# Side-chain preferences of a minibinder against a putative 3-methyladenine DNA glycosylase

Target, a putative 3-methyladenine DNA glycosylase from the Bacteroidota/Chlorobiota group: MTNRQKKTAPLVPFPERLDTSFYDRAEVVPVARELLGKILVTVFDGQRTAGRIVETEAYNGVIDRASHAWSGRRTRRTEVMFGPGGVAYVYLIYGIHHLFNVVTNRQDVPHAVLVRALEPLEGIPVMLKRTGKARLDDTLTRGPGNLSKAMGLHVAHTGTSLLGDEIFIADDGYRPRPGEIVATPRIGVDYAGEDAALPYRFYIKGNPYVSGSRRGAGSASGSAG

Starting design, a 92-residue helical minibinder: MTKWEKMALELADAFAEIAGTDRAREIAERVARTASIDAVNEIFRVATQNPEVTRRMLRVVRRYLEKYPLSQVRMMVSALEMMAREAEAREQ

Co-folded model of the target and the binder:
């Protein structure tokens, strides 16, 4: 029996938001791992949706052939990656799939973490409406395209601070147990040559929302960079 | 040459022929030089602006599902299918 008072009190949705010190770190791989178990929250049109992050991928900046900033490429699209950590970068791929990334590190270091899957926690009816799905199943937020659609994330949200009220990441104290975190090669980075084999994809073992795609648009979306 | 690079070259050639514009040729040449995901993504941005190009590209990329065991091919097919459906709905 853990905390009986939480069972009887009004819901306290998310007491802690991740702050700058979480995002502004020199190594992107630890950030990608530590995002597992955190809660992604969006609030659009007065409607809150939230999901536990269960799968991430690290993009290691200018040295990573899978990154949009590979070799220092700095374009209008990737400019956000070179900004300060704690900012959203949403990439539109193949004309339709939105891929939500967390910019990390300090200014001019274009590290990013792609969020690939969520376990839904709050606002499931809103998610179903946004995705056009009739019922909750594991596909709702399995895969980066699916979760972005469910959460209402769009390329126009690029540059939005994750320290604000529209899009943020919360910490409810959940931590995956040692050994529950699996590291594997990233999905959908075949264009990255030998870097496609780097073990920069992290997920919570056994979680049904972790992508391993046979399904439609969202789960088929690959890297964001 | 990697599987991705081979697929990207074939895709670029198909796109240049199907779209048939100077812009399509320029994009295809950039894909041929770099095989970058950004250049390939530009093919899709341009192709999906024209429903007929979308439908023809979908037929091409579907054949890649068997030829190229790449997760990106499934994503490309999904995107083109969704865009073709949206175009059909608007035509109704």
């Amino acid at each position: 029996m853990t905390n009986r008072q939480k069972k009887t009190a009004p819901l306290v949705p998310f007491p802690e938001r991740l702050d700058t010190s979480f995002y502004d770190r020199a190594e992107v791989v630890p950030v990608a791992r530590e995002l597992l178990g955190k809660i992604l929250v969006t609030v659009f049109d007065g409607q809150r949706t939230a999901g536990r992050i269960v799968e991430t991928e690290a993009y290691n900046g200018v040295i990573d052939r899978a990154s949009h900033a590979w070799s220092g490429r700095r374009t209008r699209r990737t400019e956000v990656m070179f900004g300060p950590g704690g900012v959203a970068y949403v990439y539109l791929i193949y004309g339709i799939h939105h891929l939500f990334n967390v910019v990390t590190n300090r200014q001019d270091v274009p590290h990013a973490v792609l969020v690939r899957a969520l376990e839904p926690l709050e606002g499931i009816p809103v998610m179903l409406k946004r995705t056009g799905k009739a019922r909750l199943d594991d596909t709702l937020t399995r895969g980066p395209g699916n979760l972005s659609k469910a959460m209402g994330l769009h390329v126009a949200h690029t540059g939005t601070s994750l320290l604000g009220d529209e899009i943020f990441i919360a910490d409810d104290g959940y931590r995956p147990r040692p050994g529950e975190i699996v590291a594997t090669p990233r999905i959908g980075v075949d264009y990255a040559g030998e870097d496609a084999a780097l073990p920069y994809r992290f997920y919570i073992k056994g979680n049904p929302y972790v992508s391993g795609s046979r399904r439609g648009a969202g789960s088929a979306s690959g890297s964001a960079g | 040459m990697t599987k991705w690079e081979k697929m990207a070259l074939e895709l670029a050639d198909a796109f240049a022929e199907i779209a048939g514009t100077d812009r399509a040729r320029e994009i295809a040449e950039r894909v041929a030089r770099t095989a970058s995901i950004d250049a390939v993504n530009e093919i899709f941005r341009v192709a999906t602006q024209n429903p007929e190009v979308t439908r023809r590209m979908l037929r091409v990329v579907r054949r890649y599902l068997e030829k190229y065991p790449l997760s990106q091919v499934r994503m490309m097919v999904s995107a083109l299918e969704m865009m073709a459906r949206e175009a059909e709905a608007r035509e109704q």

The site centres on target residues Y91 to I96, where a strand turns through a loop carrying Y94 and G95. Target R77 and a loop containing G188, D190 and Y191 lie nearby. The binder meets this surface mainly with helices 3 and 5.

Statements about binding rest on computational assessment of predicted complexes, so neither structures nor outcomes are measured. All mutations are in the binder, and each trial is built on and compared with the working design, the best variant up to that point.

## 1. V40F and M76L

V40 on helix 3 grazes target Y94, while M76 on helix 5 rests against it. The double mutant is expected to be a much weaker binder and is set aside. Its placement on the target is uncertain. Crowding near Y94 is plausible, but neither mutation can be singled out.

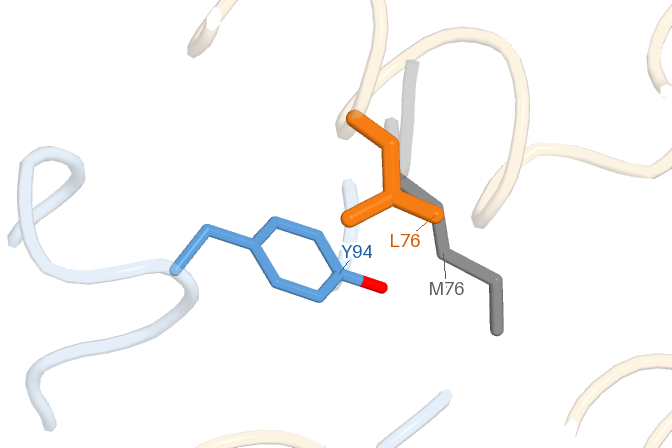
M76L beside target Y94, with the old side chain in gray, the new one in orange and the target in blue. Dashes in these pictures mark polar contacts in a single prediction; some don't hold up in repeat predictions, and the text doesn't count them.

## 2. I37N

I37 on helix 3 lies against target I93, Y94 and Y191. With asparagine here, the modelled interaction gets far weaker, so I37 stays. No reliable binding arrangement emerges, probably because a polar amide poorly replaces a hydrocarbon among these largely hydrophobic side chains.

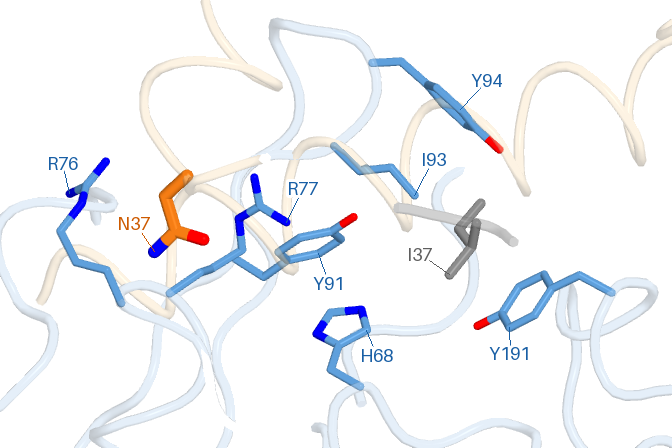
I37N overlaid on the earlier pose, near target I93, Y94 and Y191.

## 3. W4V and F44Y

W4 on helix 1 contacts target D190 and Y191, and F44 on helix 3 contacts target Y94. The pair is predicted to destabilize the complex severely and is dropped. The variant cannot be placed with confidence. Either the lost tryptophan surface or the added hydroxyl could be responsible.

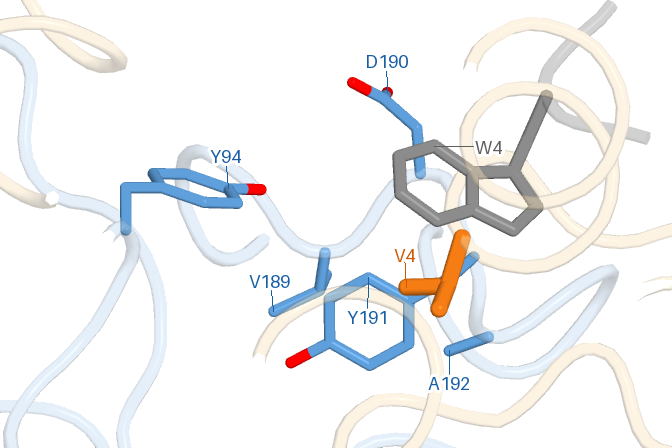
W4V overlaid on the earlier pose, near target D190 and Y191.

## 4. R45D

R45 on helix 3 has no consistent contact with the target. Aspartate is expected to help greatly, and R45D enters the working design. D45 also lacks a steady partner, although binder M83 now meets target G95. Reversing the charge may replace repulsion from nearby target R77 with attraction, which needs no direct contact.

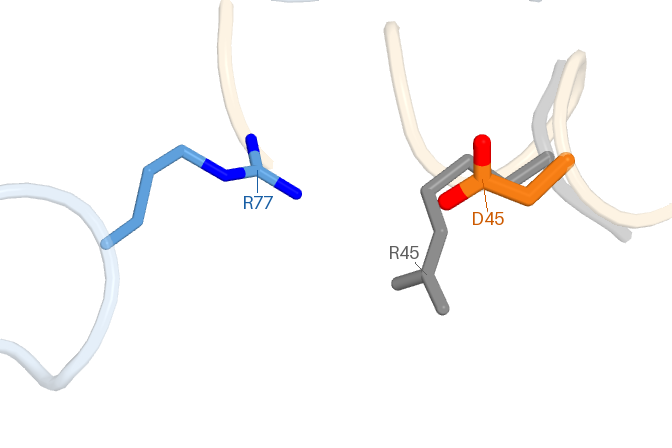
R45D with target R77.

## 5. M82E

M82 on helix 5 leans on target I96. The modelled interaction gets stronger with glutamate, so M82E is carried forward. E82 still touches I96, and binder D38 gains a backbone hydrogen bond to target R77, while contacts with target G95 and G188 are lost. These changes do not clearly explain the gain; the position may simply suit a polar tip.

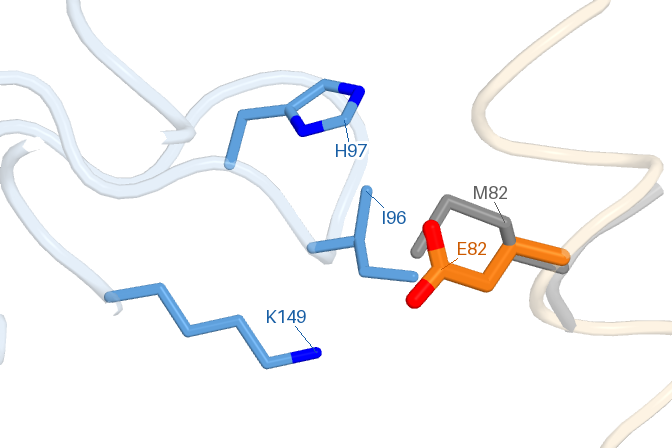
M82E with target I96, H97 and K149.

## 6. F44L and R74A

F44 sits against target Y94, whereas R74 on helix 5 has no regular target partner. Together the mutations are expected to hurt, and neither is kept. L44 still reaches Y94, and A74 makes no steady contact. Leucine may match the tyrosine ring less well than phenylalanine does, but R74A could also contribute.

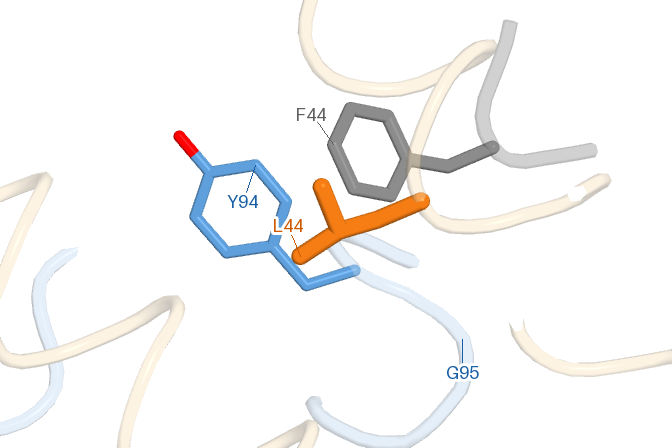
F44L with target Y94 and G95.

## 7. T48R and Y64L

T48 on helix 3 only brushes target Y94 and G95, and Y64 on helix 4 makes no lasting target contact. The pair is predicted to stabilize the complex, and both join the working design. R48 lies against G95 and hydrogen-bonds to its backbone, while binder S71 and Q72 regain contacts with target G188. Since L64 remains unengaged, arginine's reach is the likelier explanation, though its effect is not isolated.

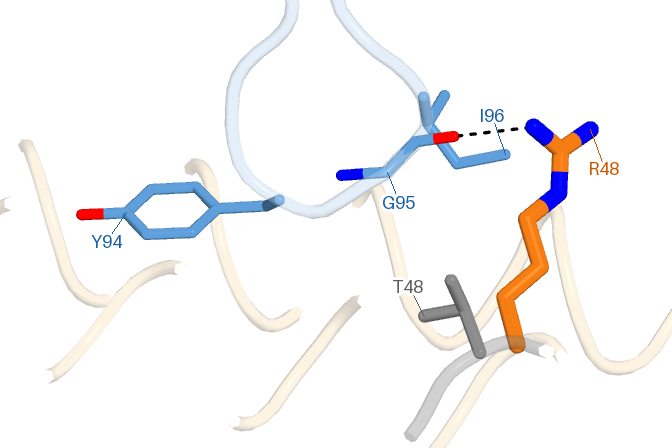
T48R with target Y94, G95 and I96.

## 8. A79I

A79 on helix 5 fits against target Y94 and I96. The isoleucine variant is expected to be a far weaker binder, so alanine remains. I79 keeps both neighbours, but binder W4, I37 and S71 lose contacts as others form elsewhere. The branched side chain probably needs more room than this position offers.

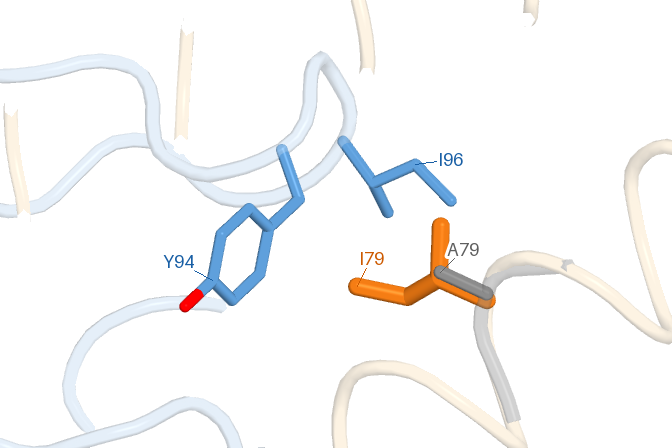
A79I near target Y94 and I96, with the old binder overlaid on the new pose.

## 9. N41F

N41 on helix 3 hydrogen-bonds to target Y91 and the backbone of L92 and Y94, and also touches I93. Phenylalanine is expected to hurt badly and is not retained. F41 contacts target R77, I93 and Y94, but its ring cannot replace the amide's hydrogen bonds, which likely accounts for the decline.

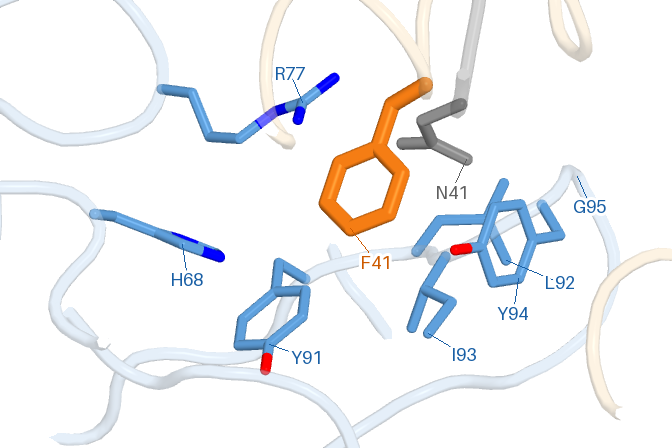
N41F with target R77 and Y91 to G95.

## 10. E86Y

E86 on helix 5 makes only glancing contact with target I96. The modelled interaction becomes much weaker, and glutamate stays. Y86 finds no consistent partner, so contacts do not explain the size of the loss. Removal of a negative charge is one possible cause.

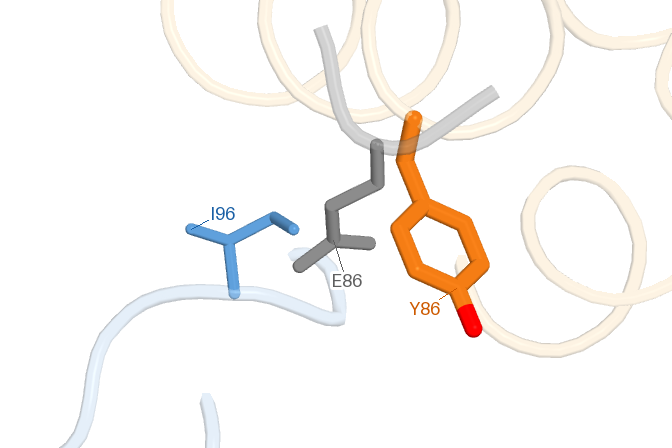
E86Y with target I96.

## 11. I37F and V40M

In the working design, I37 contacts target I93 and Y191, and V40 skims target Y94. This variant is expected to be a weaker binder and is discarded. F37 touches I93 and Y94 but not Y191, and M40 has no steady contact. The ring may fit this patch less well, although the mutations cannot be separated.

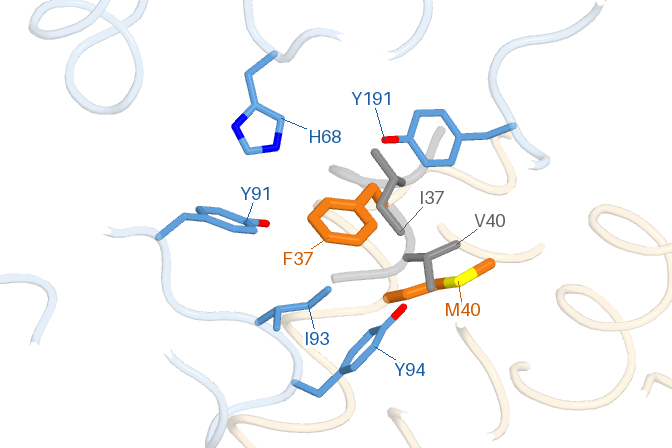
I37F and V40M with target I93, Y94 and Y191.

## 12. F44Y

F44, which rests on target Y94, now changes alone. Tyrosine is predicted to destabilize the complex markedly, so F44 is kept. Y44 still meets Y94, but binder N41 loses its hydrogen bond to target L92 and binder R48 its packing against target G95. The hydroxyl appears to disturb the neighbouring fit. It could also account for trial 3, leaving the role of W4 unresolved.

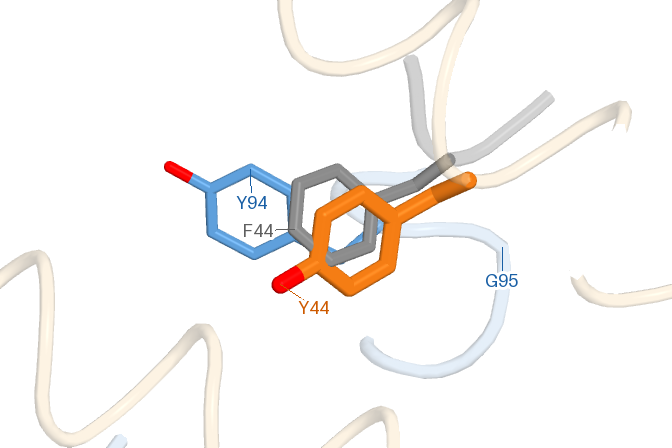
F44Y with target Y94 and G95.

## 13. F44R

Arginine replaces the same ring beside target Y94. The modelled interaction gets far weaker, and the working design stands. No dependable pose is found. A flexible, charged side chain is presumably a poor substitute for a flat, nonpolar surface here.

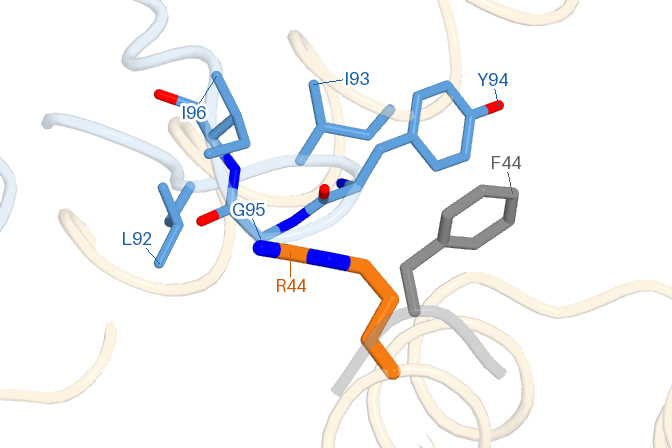
F44R overlaid on the earlier pose, near target L92 to I96.

## 14. A79Y

The methyl group of A79, touching target Y94 and I96, gives way to an aromatic side chain. This is expected to hurt substantially and is not adopted. Y79 additionally reaches target H97, but the binder shifts and loses contacts through W4, I37 and S71. As with isoleucine, extra bulk seems to prevent a close fit.

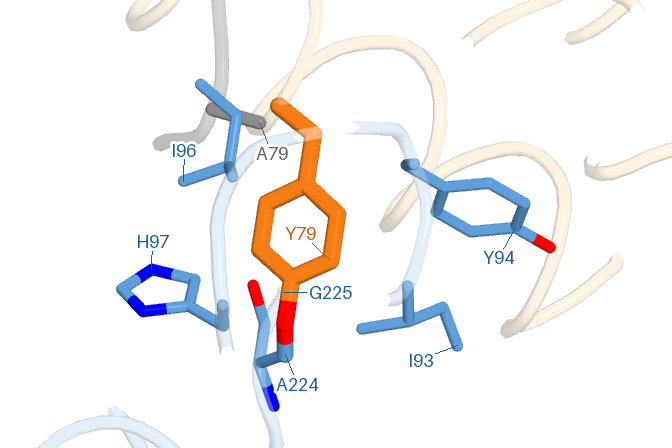
A79Y with target Y94, I96 and H97.

## 15. F44T and R48I

F44 contacts target Y94, and R48 hydrogen-bonds to the backbone of target G95. A much weaker binder is expected from this pair, and both mutations are dropped. T44 and I48 still touch Y94 and G95, respectively, but the backbone bond disappears, the pose moves, and binder N41 loses its bonds to target Y91 and L92. Both the missing ring and the missing donor may matter.

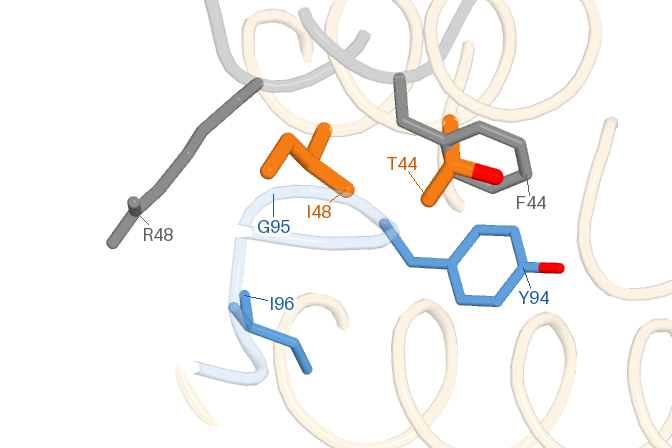
F44T and R48I with target Y94, G95 and I96.

## 16. Q72W

Q72 on helix 5 bridges the target loops, hydrogen-bonding to Y94 and the backbone of G188. Tryptophan is predicted to destabilize the complex greatly, so glutamine stays. W72 keeps the G188 bond and adds contacts with target I93 and L99, but the Y94 bond is lost, as is the bond from binder S71 to G188. Added hydrophobic contact apparently cannot compensate for these polar links.

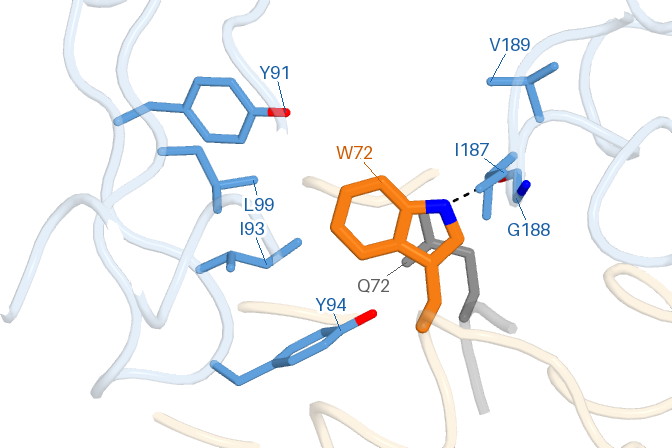
Q72W with target I93, Y94, L99 and G188.

## 17. N41L

N41, bonded to target Y91, L92 and Y94, is exchanged for a nonpolar residue of similar size. The modelled interaction weakens sharply, and asparagine is retained. L41 touches target R77, Y91, I93 and Y94 in a shifted pose, without the hydrogen bonds. Taken with N41F, this suggests that the amide itself matters, beyond its size.

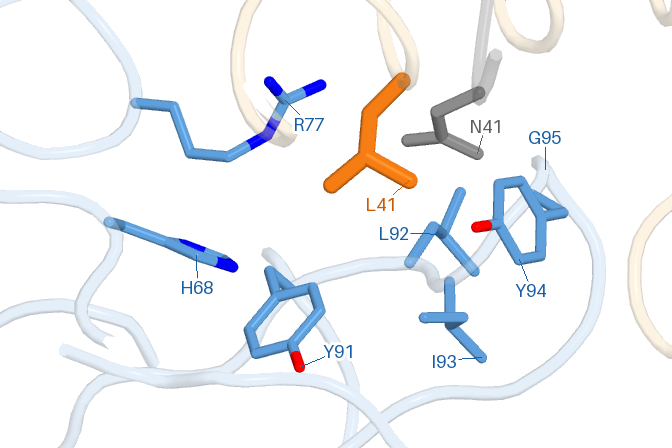
N41L with target R77 and Y91 to G95.

## 18. E82Q

E82, which lies against target I96, becomes its neutral amide counterpart. Predicted binding is essentially unchanged, and E82 stays. Q82 keeps the I96 contact, though binder R48 loses its packing against target G95. The benefit of M82E therefore seems not to require a negative charge.

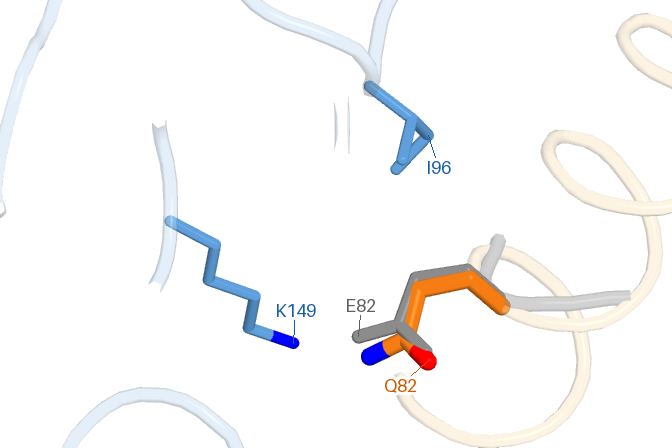
E82Q with target I96 and K149.

## Final design and target preferences

The best design carries R45D, T48R, Y64L and M82E and is expected to be a far stronger binder than the start.

Final sequence: MTKWEKMALELADAFAEIAGTDRAREIAERVARTASIDAVNEIFDVARQNPEVTRRMLRVVRRLLEKYPLSQVRMMVSALEEMAREAEAREQ

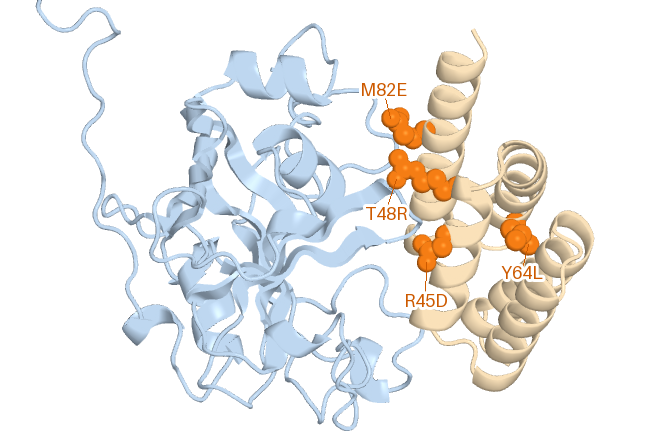
The final complex, with the target in pale blue, the binder in pale orange and side chains that differ from the start as orange spheres.

The predictions favor a binder whose helices 3 and 5 fit closely around target Y94. Polar anchors come from N41, which bonds to target Y91 and the adjacent backbone, and Q72, which links target Y94 and G188. Around them, the preferred residues are an aliphatic isoleucine at 37, phenylalanine at 44 and a small alanine at 79.

At the margins, the predictions favor aspartate over arginine at 45, glutamate or glutamine at 82, and glutamate over tyrosine at 86. A long hydrogen-bond donor at 48 also appears useful, although its gain is seen only together with Y64L.

The changes to avoid, on these predictions, are hydrophobic replacements for the amides at 41 and 72, asparagine at 37, a hydroxyl or positive charge at 44, and added bulk at 79, even when the new side chain touches more of the target.